# Substitutions in a nanobody against an Lcl C-terminal domain protein

The target is an Lcl C-terminal domain-containing protein from Alteromonadaceae.

Target sequence: MLNTALLCVVGFVSAVNAQQFCLSTAPISAPEENFLTLDNGQLLHLSTNLIWMRCAIGQEWVGESCTGEAEPYTWKQALELSVGYQFNASSNWRLPNIKELSSITERSCTRPSINTDLFPATPPDDFWTSTPSLTDAERAWVVAFFNSSNSIKEKSRTVFVRLVRTALPAERDID

Starting nanobody, numbered sequentially along the chain: DVQLQASGGGSVQAGGSLRLSCVASQNLSPNIPMGWYRQVPGSQRERVALILALLQIYAGSVEGRFTISRDNAKNSIYLQMNNLKPEDSAVYYCRAQIDRFYWGQGTQVTVSS

The two are predicted to dock like this:
């Protein structure tokens, strides 16, 4: 039928580049049981004692999801965000280093390479780390949440930001 | 609950200036991120300027022309808009982030050729 074929063509074009894909036979690299959900869009990563914002900067935690568009920043701006940034009565938020940010990638998935039940609406794109390039003073490391790859980018580029904080002693091992 | 009141919009010729104001209904910490966003009908809101402690960030299209500032004693932020262009015409909203996003009412800016 003409109408069915038309709908299939439109749907096919729209769906090709939009969906997360996870390989069910690949090892899980950021298992859900290692995270404890906290109030107001925070997660405690039990194995690292780090507390993560569930939303990228620019998005808002509403209704157990991240709404709105993530906002991009230069490397200098991303580092400066941690100075005085206040969220959920905490002011010790900071840009993660490359090891910390890599610890939340889900390498069994792409587009984005993160558990989207834990980190909803994560852009499948580059995120800054606080780790500078040792070989190029004008560049710093990103994690690409398209596929979990690491690369260096010019510090003047704008890419996305997810903030982290070290859990206080009173916050560890409890809700 | 925090309420934000935006004002200062209006009509101006290209090359002119306007100053927007946003007043919070209660005292806010100077470390609360606040900013100005604008929206043209049929488009998403876009960030124009953000102020956070030592950080002032501008959209590339307004850098050098717009200045965001904060007066903590008055619980207010301002957007000084100089050398206005027709492309700056939009509804401007202020935003504060505390536990969630709080938005002011929009104020219309119209720049004629």
């Amino acid at each position: 039928m003409l109408n069915t074929a038309l709908l299939c063509v439109v749907g096919f074009v729209s769906a090709v580049n939009a969906q997360q894909f996870c390989l069910s036979t690949a090892p899980i690299s950021a298992p859900e049981e290692n995270f404890l959900t906290l109030d107001n869009g925070q997660l405690l990563h039990l194995s690292t004692n780090l507390i993560w914002m569930r939303c990228a900067i620019g998005q808002e935690w509403v209704g157990e999801s991240c709404t709105g568009e993530a906002e991009p920043y230069t490397w200098k701006q991303a580092l400066e965000l941690s100075v005085g940034y206040q969220f959920n009565a905490s002011s010790n938020w900071r840009l993660p280093n490359i090891k910390e940010l890599s610890s939340i990638t889900e390498r069994s998935c792409t587009r984005p390479s993160i558990n989207t039940d834990l980190f909803p609406a994560t852009p499948p794109d580059d995120f800054w780390t606080s780790t500078p390039s040792l070989t190029d003073a004008e560049r710093a490391w990103v994690v690409a949440f398209f596929n979990s790859s690491n690369s260096i980018k010019e510090k003047s580029r704008t890419v996305f930001v997810r903030l982290v904080r070290t859990a206080l002693p009173a916050e560890r091992d409890i809700d | 609950d925090v309420q934000l009141q935006a004002s200062g919009g209006g009509s101006v010729q290209a090359g002119g200036s306007l100053r927007l104001s946003c007043v919070a209904s209660q005292n806010l910490s100077p470390n609360i991120p606040m900013g100005w966003y604008r929206q043209v009908p049929g488009s998403q809101r876009e960030r124009v300027a953000l102020i956070l402690a030592l950080l002032q960030i501008y959209a590339g299209s307004v850098e050098g022309r717009f200045t965001i500032s904060r007066d903590n004693a008055k619980n207010s932020i301002y957007l000084q808009m100089n050398n206005l262009k027709p492309e700056d015409s939009a509804v401007y909203y202020c935003r504060a982030q505390i536990d969630r996003f709080y938005w002011g009412q929009g104020t219309q800016v119209t720049v004629s050729s």

Every complex here is a computed model, and every binding outcome is a prediction rather than a measurement.

## Q97L

Can leucine replace the binder's Gln97, a CDR3 residue that hydrogen-bonds to target Tyr85? Predicted affinity is far lower than for the starting design. The mutant has no reliable modeled pose. Leucine cannot make that bond and perhaps offers too little in exchange.

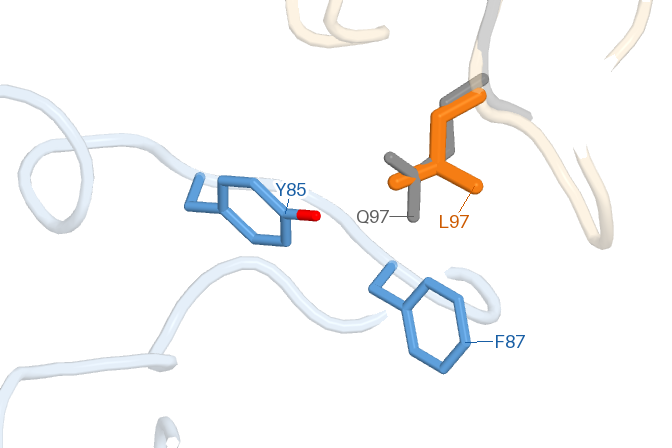
Q97L near target Tyr85 and Phe87, with the old side chain gray, the new one orange and target residues blue. Dashes in these pictures mark polar contacts in a single prediction; the text counts only contacts that most of the models share.

## N31Q

In CDR1, Asn31 rests against target Gly84. Does a longer amide matter? Predicted affinity hardly moves. Gln31 only grazes target Val83 and Gly84, so the extra reach seems to add little, and Asn31 stays.

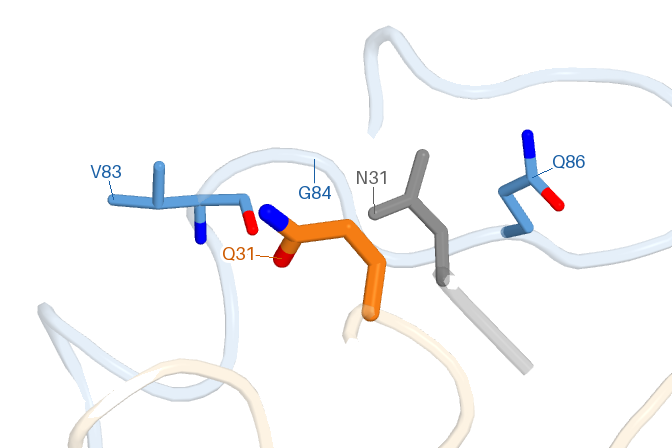
N31Q with target Val83, Gly84 and Gln86.

## L54K

What does a positive charge do in place of CDR2's Leu54, which has no lasting contact with the target? It leaves predicted binding about the same. Lysine finds no steady partner either, which probably explains the indifference. The starting design remains the running best.

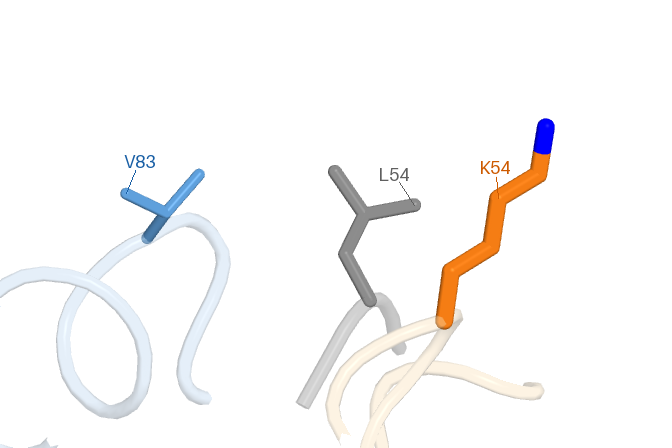
L54K beside target Val83.

## S29R

Ser29 in CDR1 hydrogen-bonds to target Gln86. How does arginine fare here? The substitution is predicted to weaken binding, and the model cannot place the mutant with confidence. A long, charged side chain may be unable to reproduce serine's short-range bond.

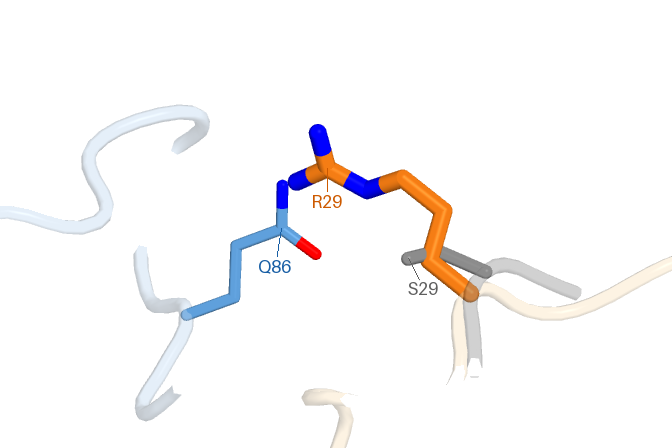
S29R, overlaid on the earlier design's pose, with target Gln86.

## L52F

CDR2's Leu52 lies against target Leu81 and Tyr85. What happens with an aromatic ring there? Predicted affinity is higher, making L52F the running best. Phe52 keeps both partners, and binder Leu50 now meets target Tyr73. The broader ring likely covers this hydrophobic patch more fully.

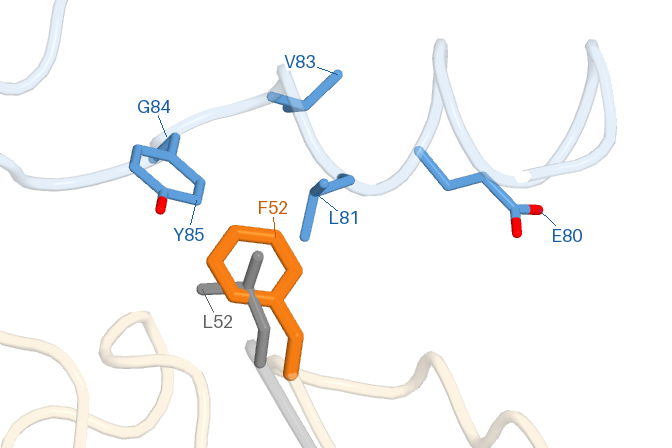
L52F with target Glu80, Leu81, Val83, Gly84 and Tyr85.

## L50I

Can isoleucine stand in for CDR2's Leu50, now in contact with target Tyr73? This mutant is predicted to bind far more weakly than the running best. No dependable pose emerges. The two residues are isomers, so shape is the likely issue: isoleucine branches closer to the backbone.

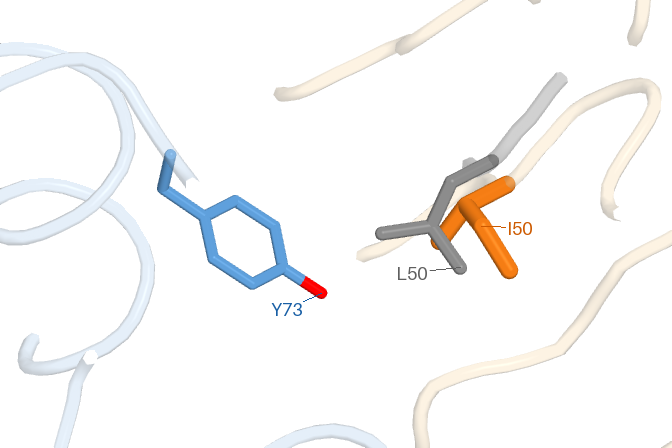
L50I next to target Tyr73.

## F101W

Phe101 in CDR3 lies along target Gly58, Gln59 and Glu60, and its backbone hydrogen-bonds to Glu60. What about a larger aromatic? Tryptophan is predicted to weaken binding sharply. The modeled complex becomes uncertain, possibly because the double ring fits poorly where phenylalanine sits.

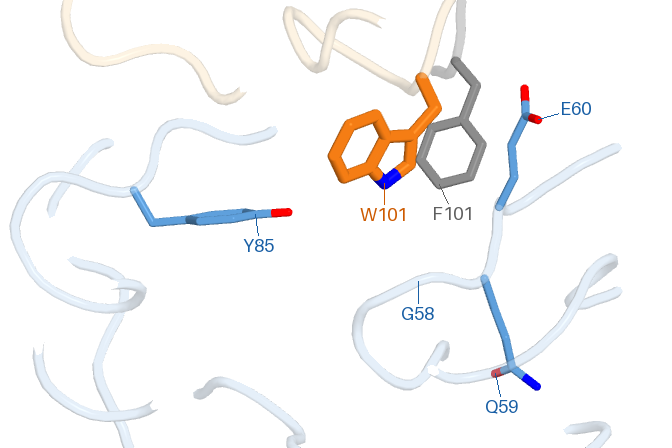
F101W with target Gly58, Gln59, Glu60 and Tyr85.

## R95L

Arg95 in CDR3 forms a salt bridge with target Glu71. How does an uncharged leucine compare? Predicted affinity drops steeply, and no trustworthy pose is found. Putting a hydrophobic group where an acidic residue had its positive partner is a plausible cause.

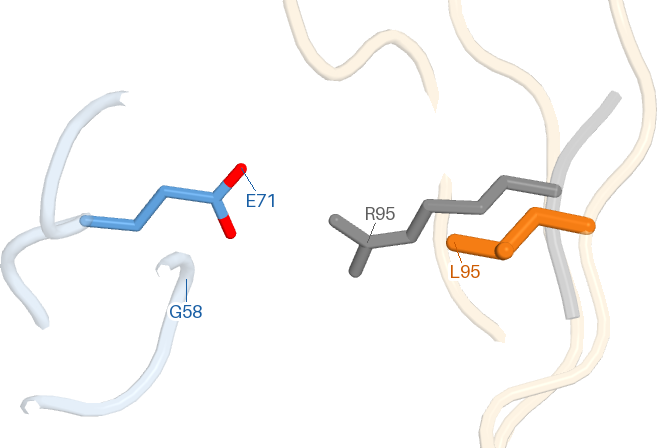
R95L with target Gly58 and Glu71.

## F101I

Back at Phe101, can the compact isoleucine serve against target Gly58, Gln59 and Glu60? Predicted affinity is much lower, again without a well-defined pose. Together with the tryptophan result, this suggests that the site favors phenylalanine's particular shape and that hydrophobicity alone is insufficient.

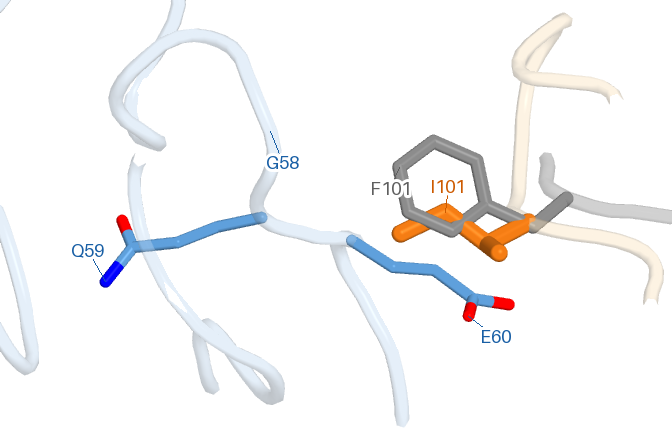
F101I with target Gly58, Gln59 and Glu60.

## Q97Y

What if Gln97, the hydrogen-bond partner of target Tyr85, becomes tyrosine? Predicted binding is essentially unchanged, so L52F remains the running best.

The interface shifts nonetheless. Tyr97 leans on target Phe87, binder Asn31 bonds to the backbone of target Gly84, and binder Ile98 forms a backbone bond with target Asn88. Meanwhile, binder Arg95 loses its salt bridge to target Glu71, binder Tyr37 its packing against Glu71, and binder Arg47 its bond to target Pro72. These gains and losses appear to cancel.

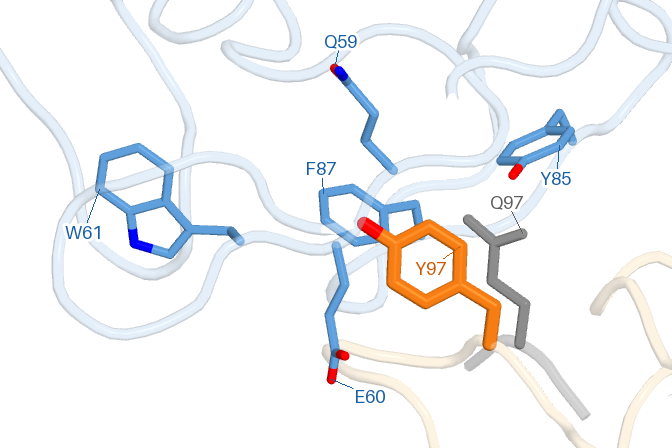
Q97Y with target Gln59, Glu60, Trp61, Tyr85 and Phe87.

## N31G

In the running best, Asn31 touches target Gly84 and Gln86. What does removing its side chain do? The substitution is predicted to strengthen binding greatly, and N31G/L52F becomes the running best.

Gly31 makes a backbone-to-backbone hydrogen bond with target Gln86. In CDR2, Phe52 adds contact with target Glu80, Ala53 meets target Gly84, and Leu55 trades target Leu81 for Val83. Framework Arg47 stops packing against target Glu71. Glycine's small size and flexibility probably let CDR1 approach the target loop more closely than either asparagine or glutamine allows.

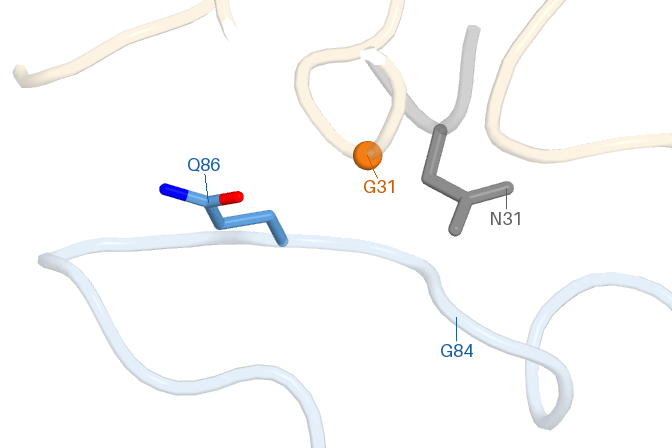
N31G with target Gly84 and Gln86.

## R95Y

Can a polar aromatic take over from Arg95 and its salt bridge to target Glu71? Predicted affinity falls far below the running best. Tyr95 holds no steady target contact. Binder Gln97 and Ile98 pick up target Phe87 and Asn88, while binder Ala53 and Phe101 lose target Gly84 and Gln59, respectively.

Both neutral replacements do poorly, which points to arginine's charge. The salt bridge may not be the whole explanation, though, since Q97Y loses it at no net predicted cost.

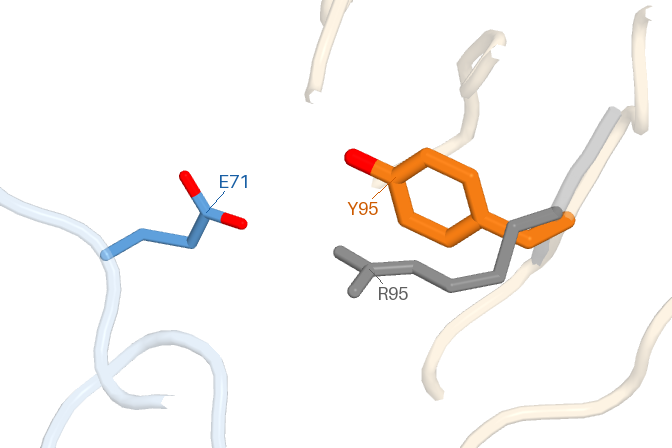
R95Y near target Glu71.

## F52Y

Phe52 now sits against target Glu80, Leu81 and Tyr85. What difference does a hydroxyl on its ring make? It is predicted to weaken binding severely, leaving the pose in doubt. The hydroxyl may crowd the site or be buried without a partner, problems that neither leucine nor phenylalanine would face.

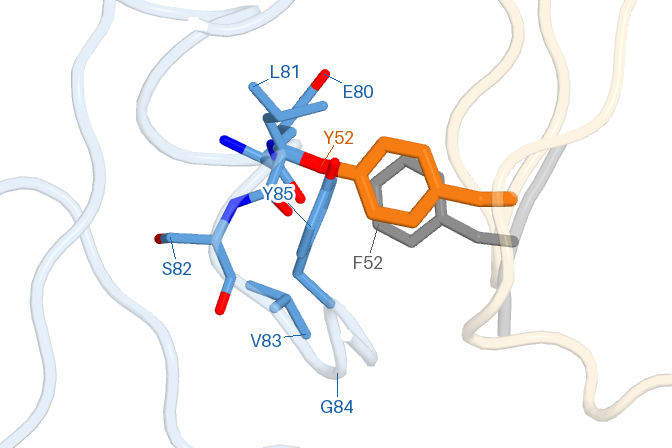
F52Y with target Glu80, Leu81, Ser82, Val83, Gly84 and Tyr85.

## L55I

CDR2's Leu55 contacts target Glu80 and Val83. How does its isomer do? Predicted affinity is higher, and N31G/L52F/L55I takes over as the running best. Ile55 touches the same residues, so the contacts do not explain the gain. Its branching may simply suit the local surface better.

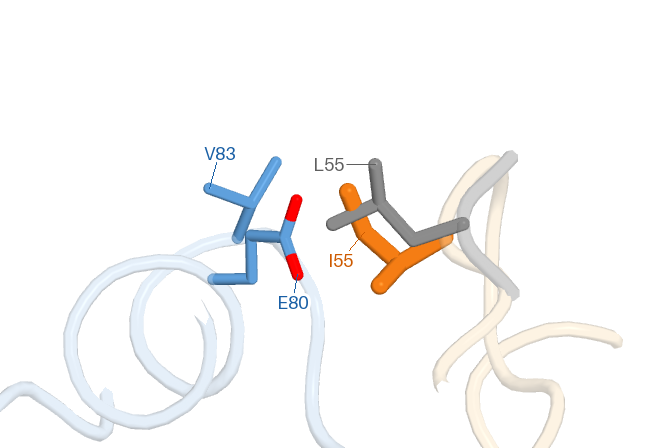
L55I with target Glu80 and Val83.

## F101S

What happens when small, polar serine replaces Phe101 alongside target Gly58, Gln59 and Glu60? The mutant is predicted to bind more weakly. Ser101 keeps the backbone bond to Glu60 and adds a side-chain bond to it, but the ring's packing is gone. The new bond apparently does not make up for that loss.

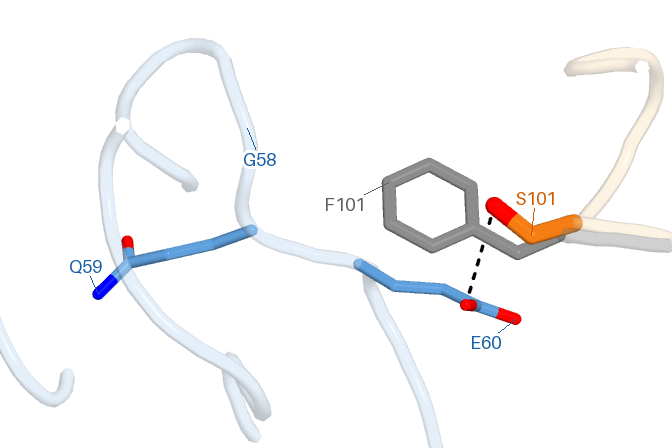
F101S with target Gly58, Gln59 and Glu60.

## L54V

Leu54 still has no persistent target contact. Does shortening it to valine matter? Predicted affinity stays about level, and Leu54 is retained. Val54 just brushes target Val83. As with lysine, the side chain seems too peripheral to have much effect.

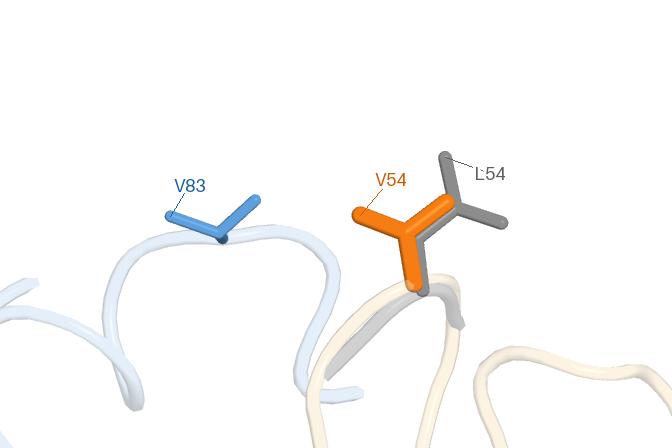
L54V beside target Val83.

## The resulting design

The best design overall is N31G/L52F/L55I. Its predicted affinity is far higher than the starting nanobody's, and its interface is modeled with confidence.

Final sequence: DVQLQASGGGSVQAGGSLRLSCVASQNLSPGIPMGWYRQVPGSQRERVALIFALIQIYAGSVEGRFTISRDNAKNSIYLQMNNLKPEDSAVYYCRAQIDRFYWGQGTQVTVSS

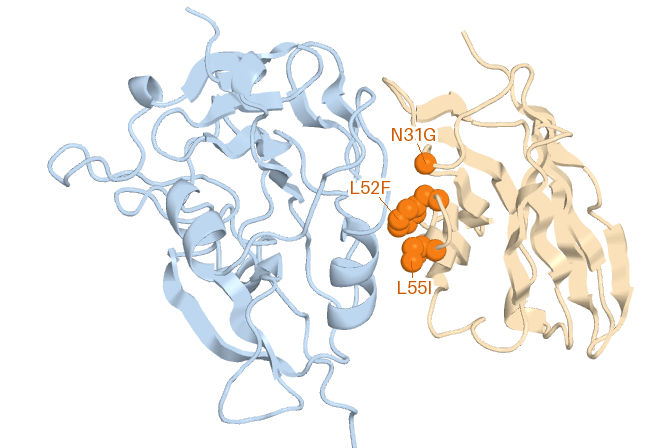
The final complex, with the target pale blue, the binder pale orange and side chains that differ from the start as orange spheres.

## What this target wants from a binder

Along the target's Glu80 to Gln86 stretch, the predictions favor close backbone contact and well-shaped hydrophobic side chains. That means glycine at binder position 31, phenylalanine at 52 and isoleucine at 55, with Ser29 kept to bond with target Gln86. They disfavor arginine at 29 and tyrosine at 52.

Around target Glu71 and Tyr73, the predictions favor keeping binder Arg95 over a neutral replacement, and Leu50 over isoleucine. Framework Tyr37 and Arg47 also bond to this region in the model, though neither is tested by substitution.

Against target Gly58 to Glu60, phenylalanine is preferred at binder position 101, where tryptophan, isoleucine and serine all lower predicted affinity. Position 97 accepts glutamine, which bonds to target Tyr85, or tyrosine, which reaches target Phe87, but leucine is best avoided. Position 54 tolerates both lysine and valine and appears to contribute little.